Editing an antibody against an Alistipes DUF1573 protein

An aspartate on a strand of the target, a DUF1573 domain-containing protein from Alistipes, is met by all three heavy-chain binding loops of the starting antibody Fv. Elsewhere in the site, a glutamine pairs with the antibody's backbone, an isoleucine offers a nonpolar surface and a glutamate forms a salt bridge.

Target sequence: MATANLAALEETVDMESRETDADEVLLFDGGTVDLGELPLGGSREVRVGARNGSDKPVVVVEAYSSCDCTQVTYDRKPVQPGEKVFFTVRFSAEQPGTFFKKIAVRHSASDKPVTFAVQGIVTDE

Starting antibody: VH: EVQLVESGGGLVQPGGSLKLSCAASGFTFSSSWINWVRQAPGKGLEWVARIGSKTVSYDTYYADSVKDRFTISRDDSKNTAYLQMNNLKTEDTAVYYCARGAQNNNYSFAYWGQGTLVTVSS VL: QTVVTQEPSLTVSPGGTVTLTCGSSTGAITSNNVVNWVQQKPGQAPRGLIGSTTNRLSGTPARFSGSLLGGKAALTLSGVQPEDEAEYYCLLRKIGSWVFGGGTKLTVL

Modelled complex:
Amino acid sequence: MATANLAALEETVDMESRETDADEVLLFDGGTVDLGELPLGGSREVRVGARNGSDKPVVVVEAYSSCDCTQVTYDRKPVQPGEKVFFTVRFSAEQPGTFFKKIAVRHSASDKPVTFAVQGIVTDE
Amino acid sequence: EVQLVESGGGLVQPGGSLKLSCAASGFTFSSSWINWVRQAPGKGLEWVARIGSKTVSYDTYYADSVKDRFTISRDDSKNTAYLQMNNLKTEDTAVYYCARGAQNNNYSFAYWGQGTLVTVSS
Amino acid sequence: QTVVTQEPSLTVSPGGTVTLTCGSSTGAITSNNVVNWVQQKPGQAPRGLIGSTTNRLSGTPARFSGSLLGGKAALTLSGVQPEDEAEYYCLLRKIGSWVFGGGTKLTVL
């Protein structure tokens, strides 16, 4: 089964101790991307980069999130060694309060998806 | 292990200046927001300032009581946040803590340092 | 200026249940607000307990719960232990900033 339980991962208690696998091929610049404060009913887009740290071309096969509020697009062209691929993440603010949404990325170099996250706060004022 | 270590506290006369440091380790500092919170002797906690991550353009906010006298900053290459305190007053005497949110919630106060004492006295 | 008000002190027996409240001078605290709860034991640095009004932070015992109650934020301790004797602060988010309550000294007798 290729589908990860992103909702369960979003509630994971010990996110701070998660170690980067030494064999990870797509290398994200940081942990989570903070979108800041959004008004309820608004949306925000961010580009998140990952570098191909291997010596072979890598293709992103899919990228998905746990809800329709978080849409992800990316270029399907092969990513050459040392090159970056960018994920465009669009978050739609449908509920007030803080949020934290993981995105899972499957790629040609491994059966294990890699994850990154966006977070922020939605206000109704 | 998440660690925050404050330093730079000490004794200063009214009108003087001090610069506090908050050295961080055990987490992705560049993705975290950093808050300064102070506690006067025998009193409660008071929020002082915060600085956001790069993705929010390092936005800064200050309590009214310190606005225009204190400046919060950070150096992500050194995993360190700073609080420059100018024109200090006796009411600024306090233990100063730095704090950060949980990885999944920059709007929380999950982790705290041990604090550094600032005494403003003639 | 927003003032956040907490009970100055409360007493509870070991094993008992107590609820601490956090109210705002500017109006009711609702799901549109963000409240944190912080514990401070004598001579120690503070420790985060609750974020986003209801979410237990890492390491917070299950006996602690955050909620909204009658236009205030509430921290409920069920099955109180002697080590819960501490001062508890709430903080309310305002645009860009935070306001601490005055703190509640909880005595376990």

Nothing here is measured: both the structures and the outcomes are computed predictions. Antibody residues carry HC for the heavy chain or LC for the light chain, and residues without a prefix belong to the target. Numbering runs sequentially along each chain. Each trial is compared with the baseline, the best design so far.

Would LC p.Asn32Thr disrupt binding to the target? No, predicted binding looks undisturbed. In CDR-L1, the asparagine hydrogen-bonds to Asp124 and rests against it. Threonine gives up that bond but lies against both Pro96 and Asp124, apparently an even trade. The starting design remains the baseline.

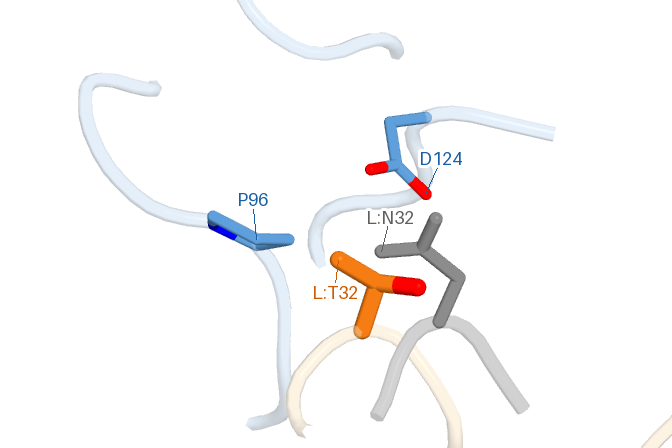
LC p.Asn32Thr beside Pro96 and Asp124, with the old side chain gray, the new one orange and target residues blue. Dashes in these pictures mark polar contacts in a single prediction; the discussion ignores those that don't recur across predictions.

Does HC p.Asn106His compromise recognition of the target? Yes, modelled recognition is severely compromised, and the edit is dropped. This CDR-H3 asparagine hydrogen-bonds to Asp34, lies against Gln119 and bonds to it through the backbone. With histidine, the antibody cannot be placed reliably. The ring may fit poorly where a compact amide links two target strands.

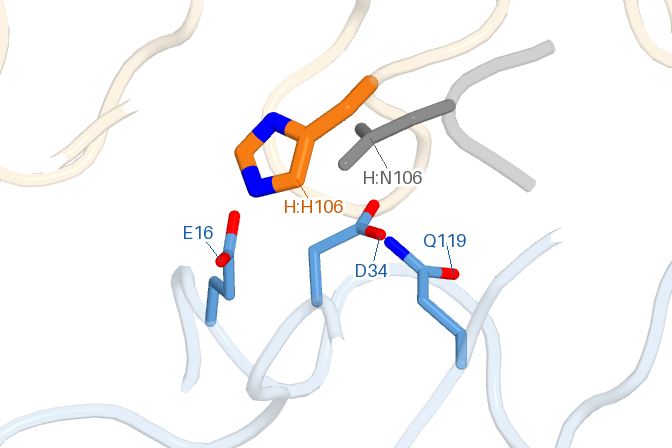
HC p.Asn106His with the target's Glu16, Asp34 and Gln119.

True or false: LC p.Asn32Gly would cost the antibody some of its binding. False; it is predicted to gain binding. Glycine loses the hydrogen bond to Asp124 and only grazes that residue and Pro96. These contacts do not explain the gain, though glycine's backbone freedom might help CDR-L1 settle. The edit enters the baseline.

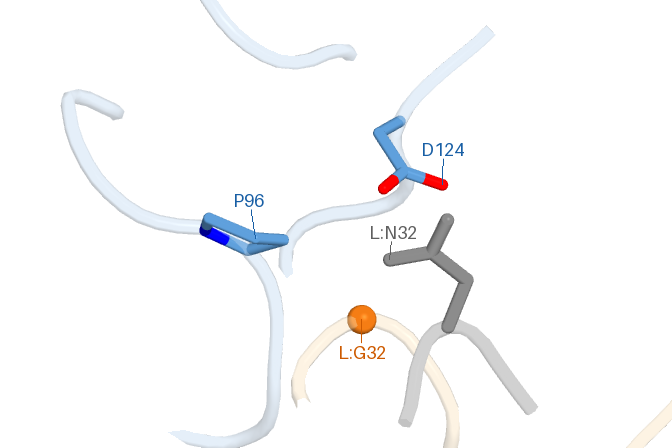
LC p.Asn32Gly with the target's Pro96 and Asp124.

Would HC p.Thr55Val + LC p.Arg93Tyr be considered an affinity-maturing change? No, it erodes predicted affinity, and the pair is set aside. In CDR-H2, the threonine rests on Val33 and hydrogen-bonds to the Asp34 backbone, whereas valine only brushes them. In CDR-L3, tyrosine replaces the arginine's salt bridge to Glu37 with a hydrogen bond and packing, while keeping contact with Ile121. This trial alone cannot apportion the loss.

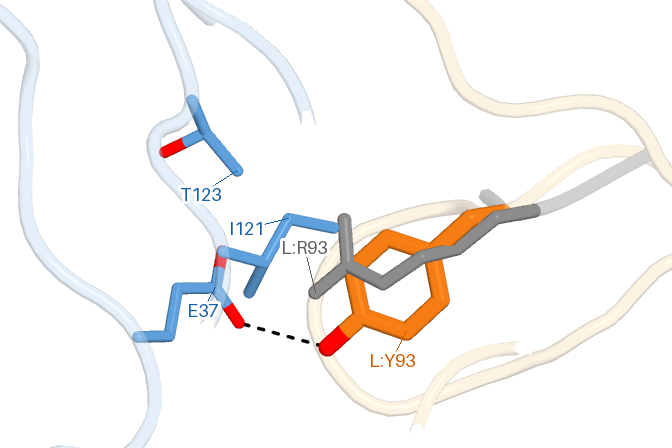
LC p.Arg93Tyr, one of the paired edits, with the target's Glu37, Ile121 and Thr123.

Up, down, or flat: binding after HC p.Thr55Phe + HC p.Asn106Trp? Far down, in the prediction. Two small polar residues that hydrogen-bond to Asp34 become large aromatics, and no dependable complex emerges. Crowding along that strand is plausible, but either edit could be responsible. Neither is kept.

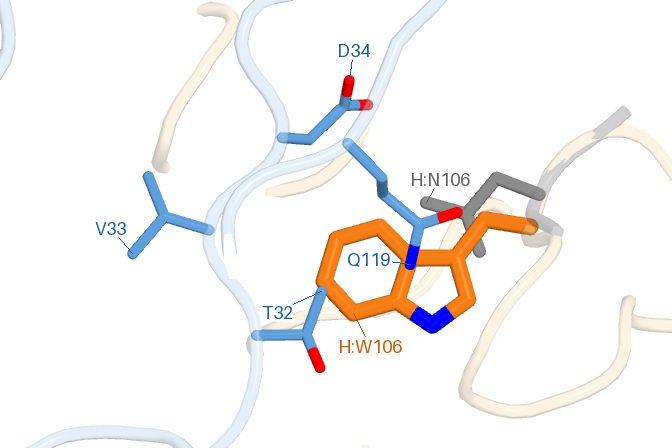
HC p.Asn106Trp, one of the paired edits, with the target's Thr32, Val33, Asp34 and Gln119.

Would HC p.Thr55Val alone disrupt binding? Yes, computed binding is badly disrupted, so the baseline stands. Valine has nearly the shape of threonine but lacks its hydroxyl, which suggests that the bond to the Asp34 backbone matters here, although the variant's placement is too uncertain to confirm it. The same edit did less harm alongside LC p.Arg93Tyr, hinting that the tyrosine compensates.

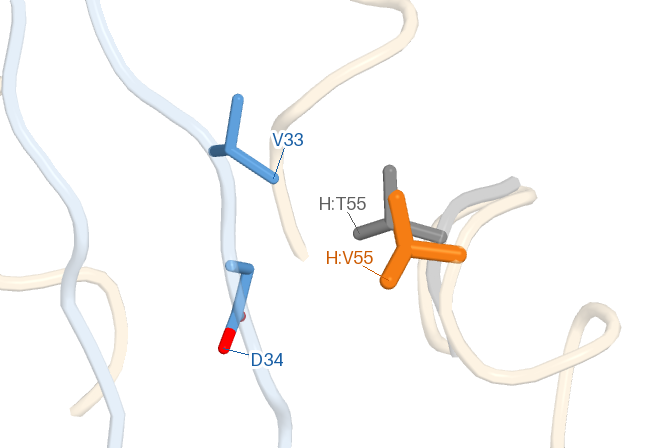
HC p.Thr55Val laid onto the earlier design's pose, with the target's Val33 and Asp34.

Does HC p.Thr28Arg compromise recognition of the target? No, predicted recognition is essentially unaffected. The CDR-H1 threonine scarcely reaches Glu16, while the longer arginine lies against Glu16 and Gly30, and HC Val56 gains contact with Asp34. Extra contact at this margin seems to be worth little, and the edit is not carried forward.

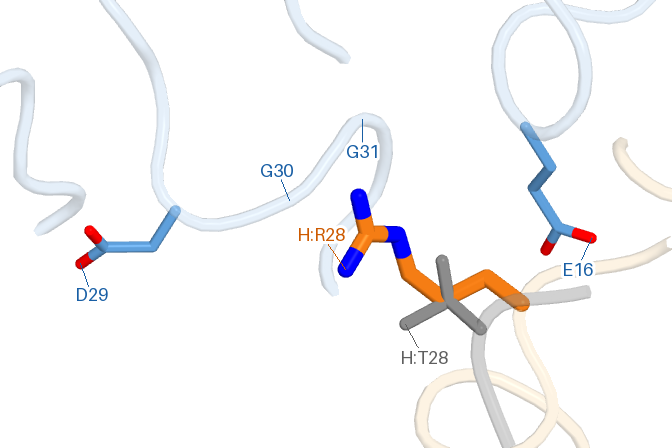
HC p.Thr28Arg with the target's Glu16, Asp29, Gly30 and Gly31.

True or false: HC p.Asn105Tyr would cost the antibody some of its binding. True, much of the predicted binding is lost. The CDR-H3 asparagine hydrogen-bonds to Gln119 through its backbone, and the tyrosine variant has no trustworthy arrangement on the target. Since tyrosine has the same backbone atoms, the effect may be indirect, through loop shape. Asparagine stays.

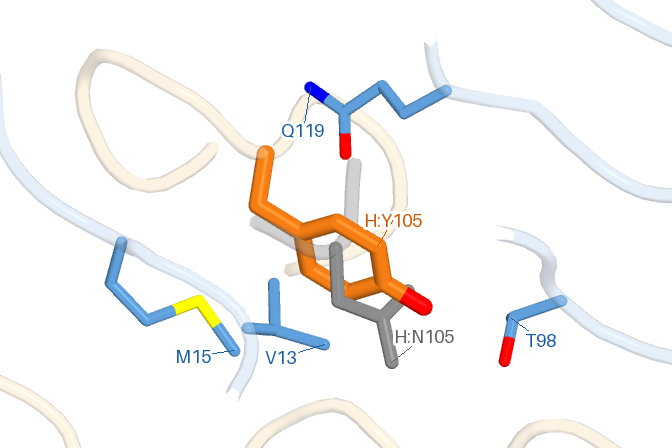
HC p.Asn105Tyr with the target's Val13, Met15, Thr98 and Gln119.

Would HC p.Asn105Ser count as an affinity-maturing change? No, it sharply erodes expected affinity and is discarded. Serine is small and polar, yet it too leaves the docking unresolved, and with it the backbone bond to Gln119. Excess bulk therefore cannot be the whole explanation at this position.

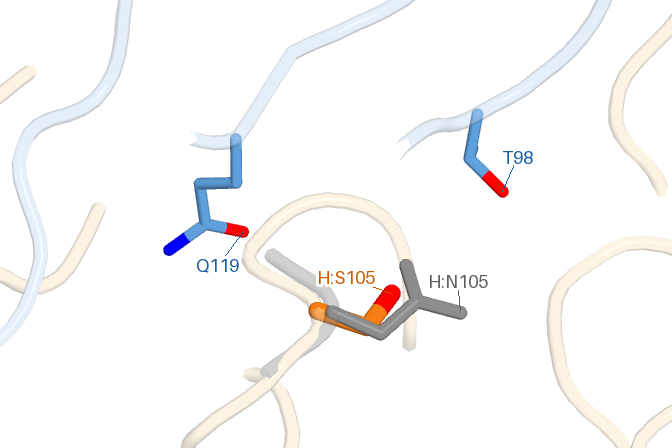
HC p.Asn105Ser with the target's Thr98 and Gln119.

Up, down, or flat: binding after LC p.Val34Met? Steeply down, as modelled. This CDR-L1 valine sits against Thr98 and Ile121, while methionine yields no reliable structure of the complex. Both are nonpolar, so the likely difficulty is fitting a long, flexible chain into a space suited to a short, branched one. The baseline keeps valine.

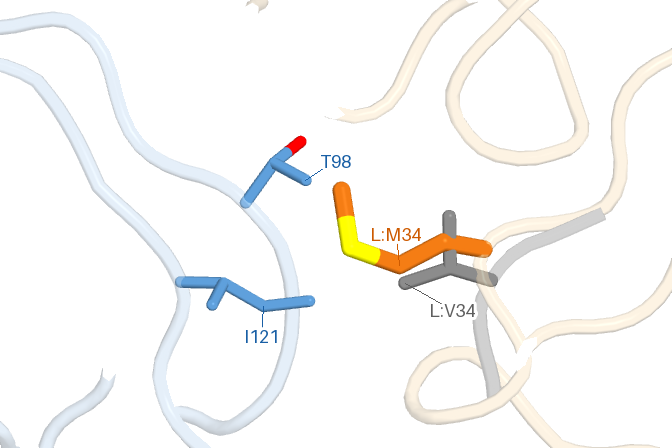
LC p.Val34Met laid onto the earlier design's pose, with the target's Thr98 and Ile121.

Would HC p.Asn105Glu disrupt binding to the target? No, predicted binding looks about the same. Glutamate keeps the backbone bond to Gln119, but the antibody shifts. HC Thr28 gains hydrogen bonds to Ser17 and HC Arg50 a salt bridge to Glu37, while HC Thr55 loses its hold on Val33 and Asp34, and HC Gln103 its bond to Gln119. These exchanges may balance, allowing glutamate where tyrosine and serine fare poorly. The baseline is unchanged.

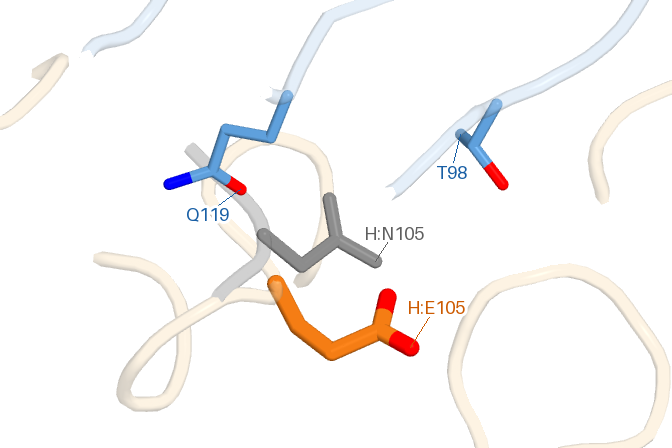
HC p.Asn105Glu with the target's Thr98 and Gln119.

Does HC p.Asn106Ser compromise recognition of the target? Yes, computed recognition suffers greatly, and asparagine is retained. No convincing binding geometry appears, perhaps because serine is too short to reach Asp34 while covering Gln119. With histidine also faring badly, the position seems to need asparagine's particular size and shape as well as polarity.

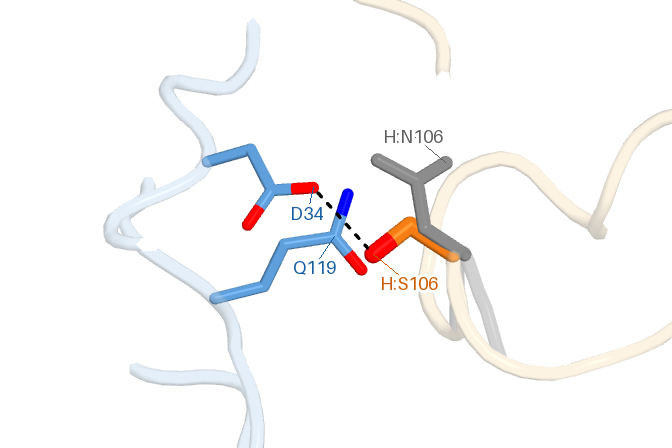
HC p.Asn106Ser with the target's Asp34 and Gln119.

True or false: HC p.Tyr107Phe + LC p.Gly96Arg would cost the antibody some of its binding. False; modelled binding improves, and both edits join the baseline. Without its hydroxyl, the CDR-H3 ring keeps Gly120 and Ile121 but exchanges Thr98 for Gly36 and Glu37. In CDR-L3, where glycine has no steady contact, arginine just skims Glu37. HC Trp33 gains packing against Asp34, Gly36 and Glu37, while HC Thr55 leaves Val33 and HC Asn106 loses its bond to Asp34, so that bond appears dispensable here. Better aromatic seating or added positive charge near Glu37 could help, but neither edit is tested alone.

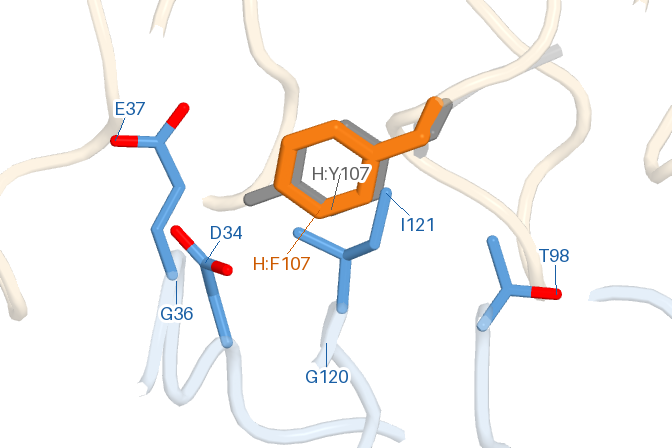
HC p.Tyr107Phe, one of the paired edits, with the target's Asp34, Gly36, Glu37, Thr98, Gly120 and Ile121.

Would HC p.Asn105Val be considered an affinity-maturing change? No, predicted affinity falls a long way, and the edit is rejected. The baseline's backbone bond to Gln119 cannot be assessed in so uncertain a complex. Valine, serine and tyrosine might each disturb the loop's conformation, though the contacts do not show why only glutamate finds an alternative fit.

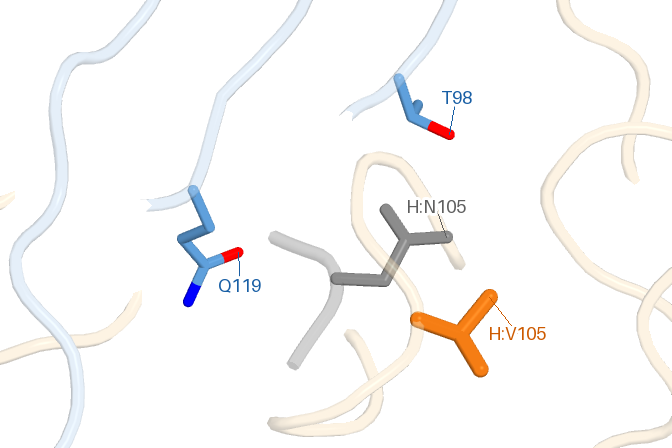
HC p.Asn105Val laid onto the earlier design's pose, with the target's Thr98 and Gln119.

Up, down, or flat: binding after HC p.Trp33Arg? Predicted binding is far down. The CDR-H1 tryptophan hydrogen-bonds to Asp34 and spreads across Asp34, Gly36 and Glu37. Arginine offers only a salt bridge to Asp34, and HC Ser53 loses its bond and packing there. HC Thr55, HC Asn106 and HC Phe107 pick up contacts with Val33, Asp34 and Thr98, respectively, and HC Asp59 no longer sits near the like-charged Glu37. Even so, none of this seems to replace the broad indole ring, and tryptophan stays.

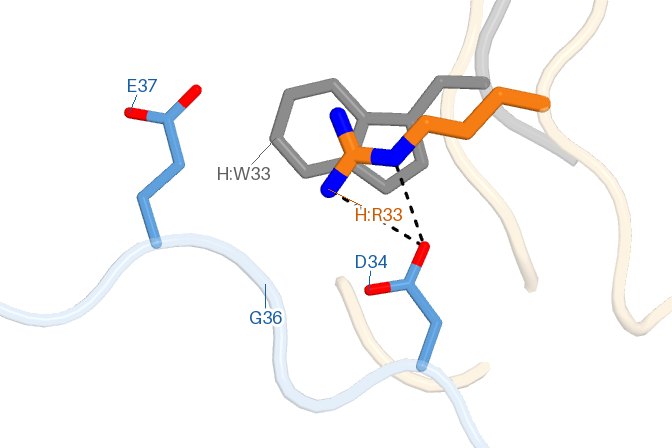
HC p.Trp33Arg with the target's Asp34, Gly36 and Glu37.

Would HC p.Gln103Asn disrupt binding to the target? Yes, modelled binding is heavily disrupted, and the baseline holds. Shorter by one methylene, this CDR-H3 residue keeps its backbone bond to Gln119 but leaves Glu16, bonding instead to Thr32 and the Met15 backbone. The antibody shifts, separating HC Trp33 from Glu37 and HC Ser53 from Asp34. The new local bonds probably come at the expense of the wider fit.

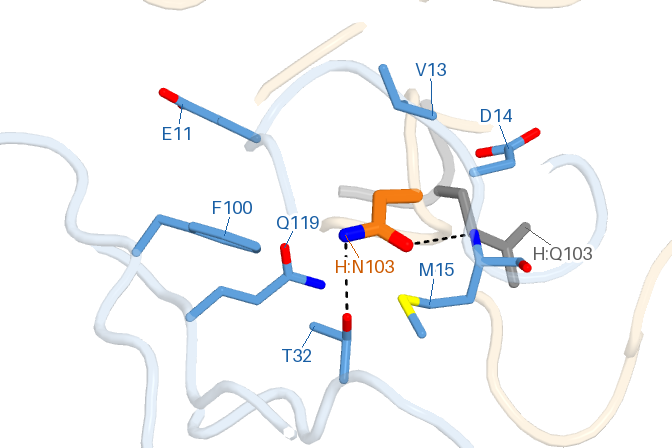
HC p.Gln103Asn with target residues including Met15, Thr32, Phe100 and Gln119.

Does LC p.Arg93Tyr alone compromise recognition of the target? No, predicted recognition improves, and the edit is kept. Tyrosine trades the salt bridge with Glu37 for a hydrogen bond and extends the packing from Ile121 to Glu37 and Thr123. Glu37 also loses its contact with HC Trp33 and its salt bridge with HC Arg50, but is no longer close to HC Asp59. Broader packing and less repulsion plausibly outweigh the lost charge pairs. This supports HC p.Thr55Val as the harmful member of the earlier pair.

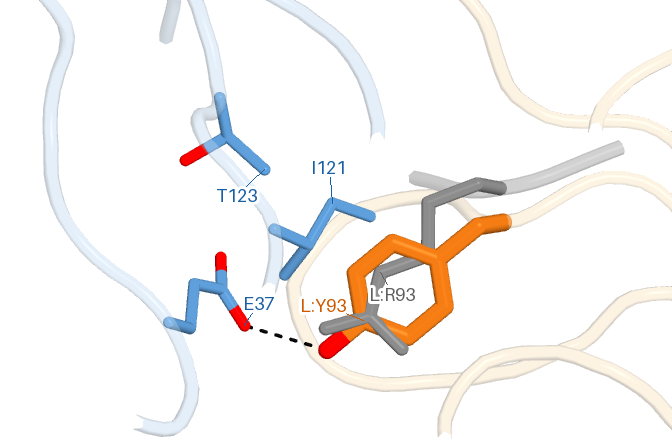
LC p.Arg93Tyr with the target's Glu37, Ile121 and Thr123.

This last baseline is the best design overall, carrying HC p.Tyr107Phe + LC p.Asn32Gly + LC p.Arg93Tyr + LC p.Gly96Arg. It is predicted to bind far better than the starting antibody, and its interface is modelled with confidence.

Final antibody: VH: EVQLVESGGGLVQPGGSLKLSCAASGFTFSSSWINWVRQAPGKGLEWVARIGSKTVSYDTYYADSVKDRFTISRDDSKNTAYLQMNNLKTEDTAVYYCARGAQNNNFSFAYWGQGTLVTVSS VL: QTVVTQEPSLTVSPGGTVTLTCGSSTGAITSGNVVNWVQQKPGQAPRGLIGSTTNRLSGTPARFSGSLLGGKAALTLSGVQPEDEAEYYCLLYKIRSWVFGGGTKLTVL

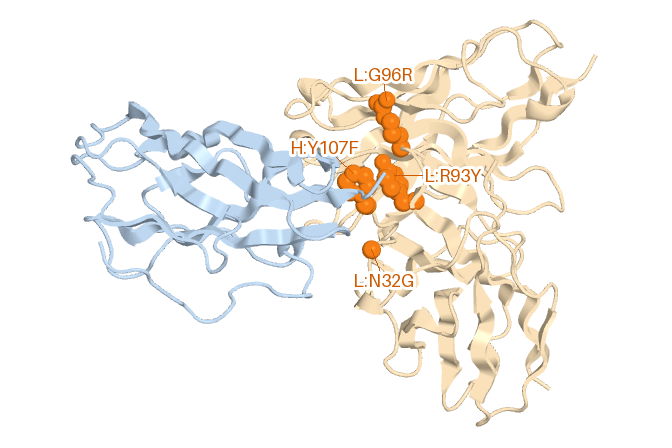
The whole final complex, with the target pale blue, the antibody pale orange and side chains that differ from the start as orange spheres.

Around the target's Asp34, the predictions favor neutral hydrogen-bonding partners with a close fit: the indole of HC Trp33 and the small hydroxyl residues HC Ser53 and HC Thr55. At Gln119, they favor a CDR-H3 backbone presented by HC Gln103, HC Asn105 and HC Asn106, with glutamate tolerated at HC position 105 in a shifted pose. Around Ile121, they favor compact LC Val34 and the rings of HC Phe107 and LC Tyr93, the latter also bonding to Glu37, although the phenylalanine's benefit is seen only together with LC Arg96. At LC position 32, glycine does best of the residues tried.

The predictions argue against resizing HC Gln103 or HC Asn106, putting tyrosine, serine or valine at HC position 105, removing the hydroxyl of HC Thr55 or lengthening LC Val34. They also discourage choosing a salt bridge simply because the site is acidic: at both HC position 33 and LC position 93, an aromatic residue that packs and hydrogen-bonds is favored over arginine.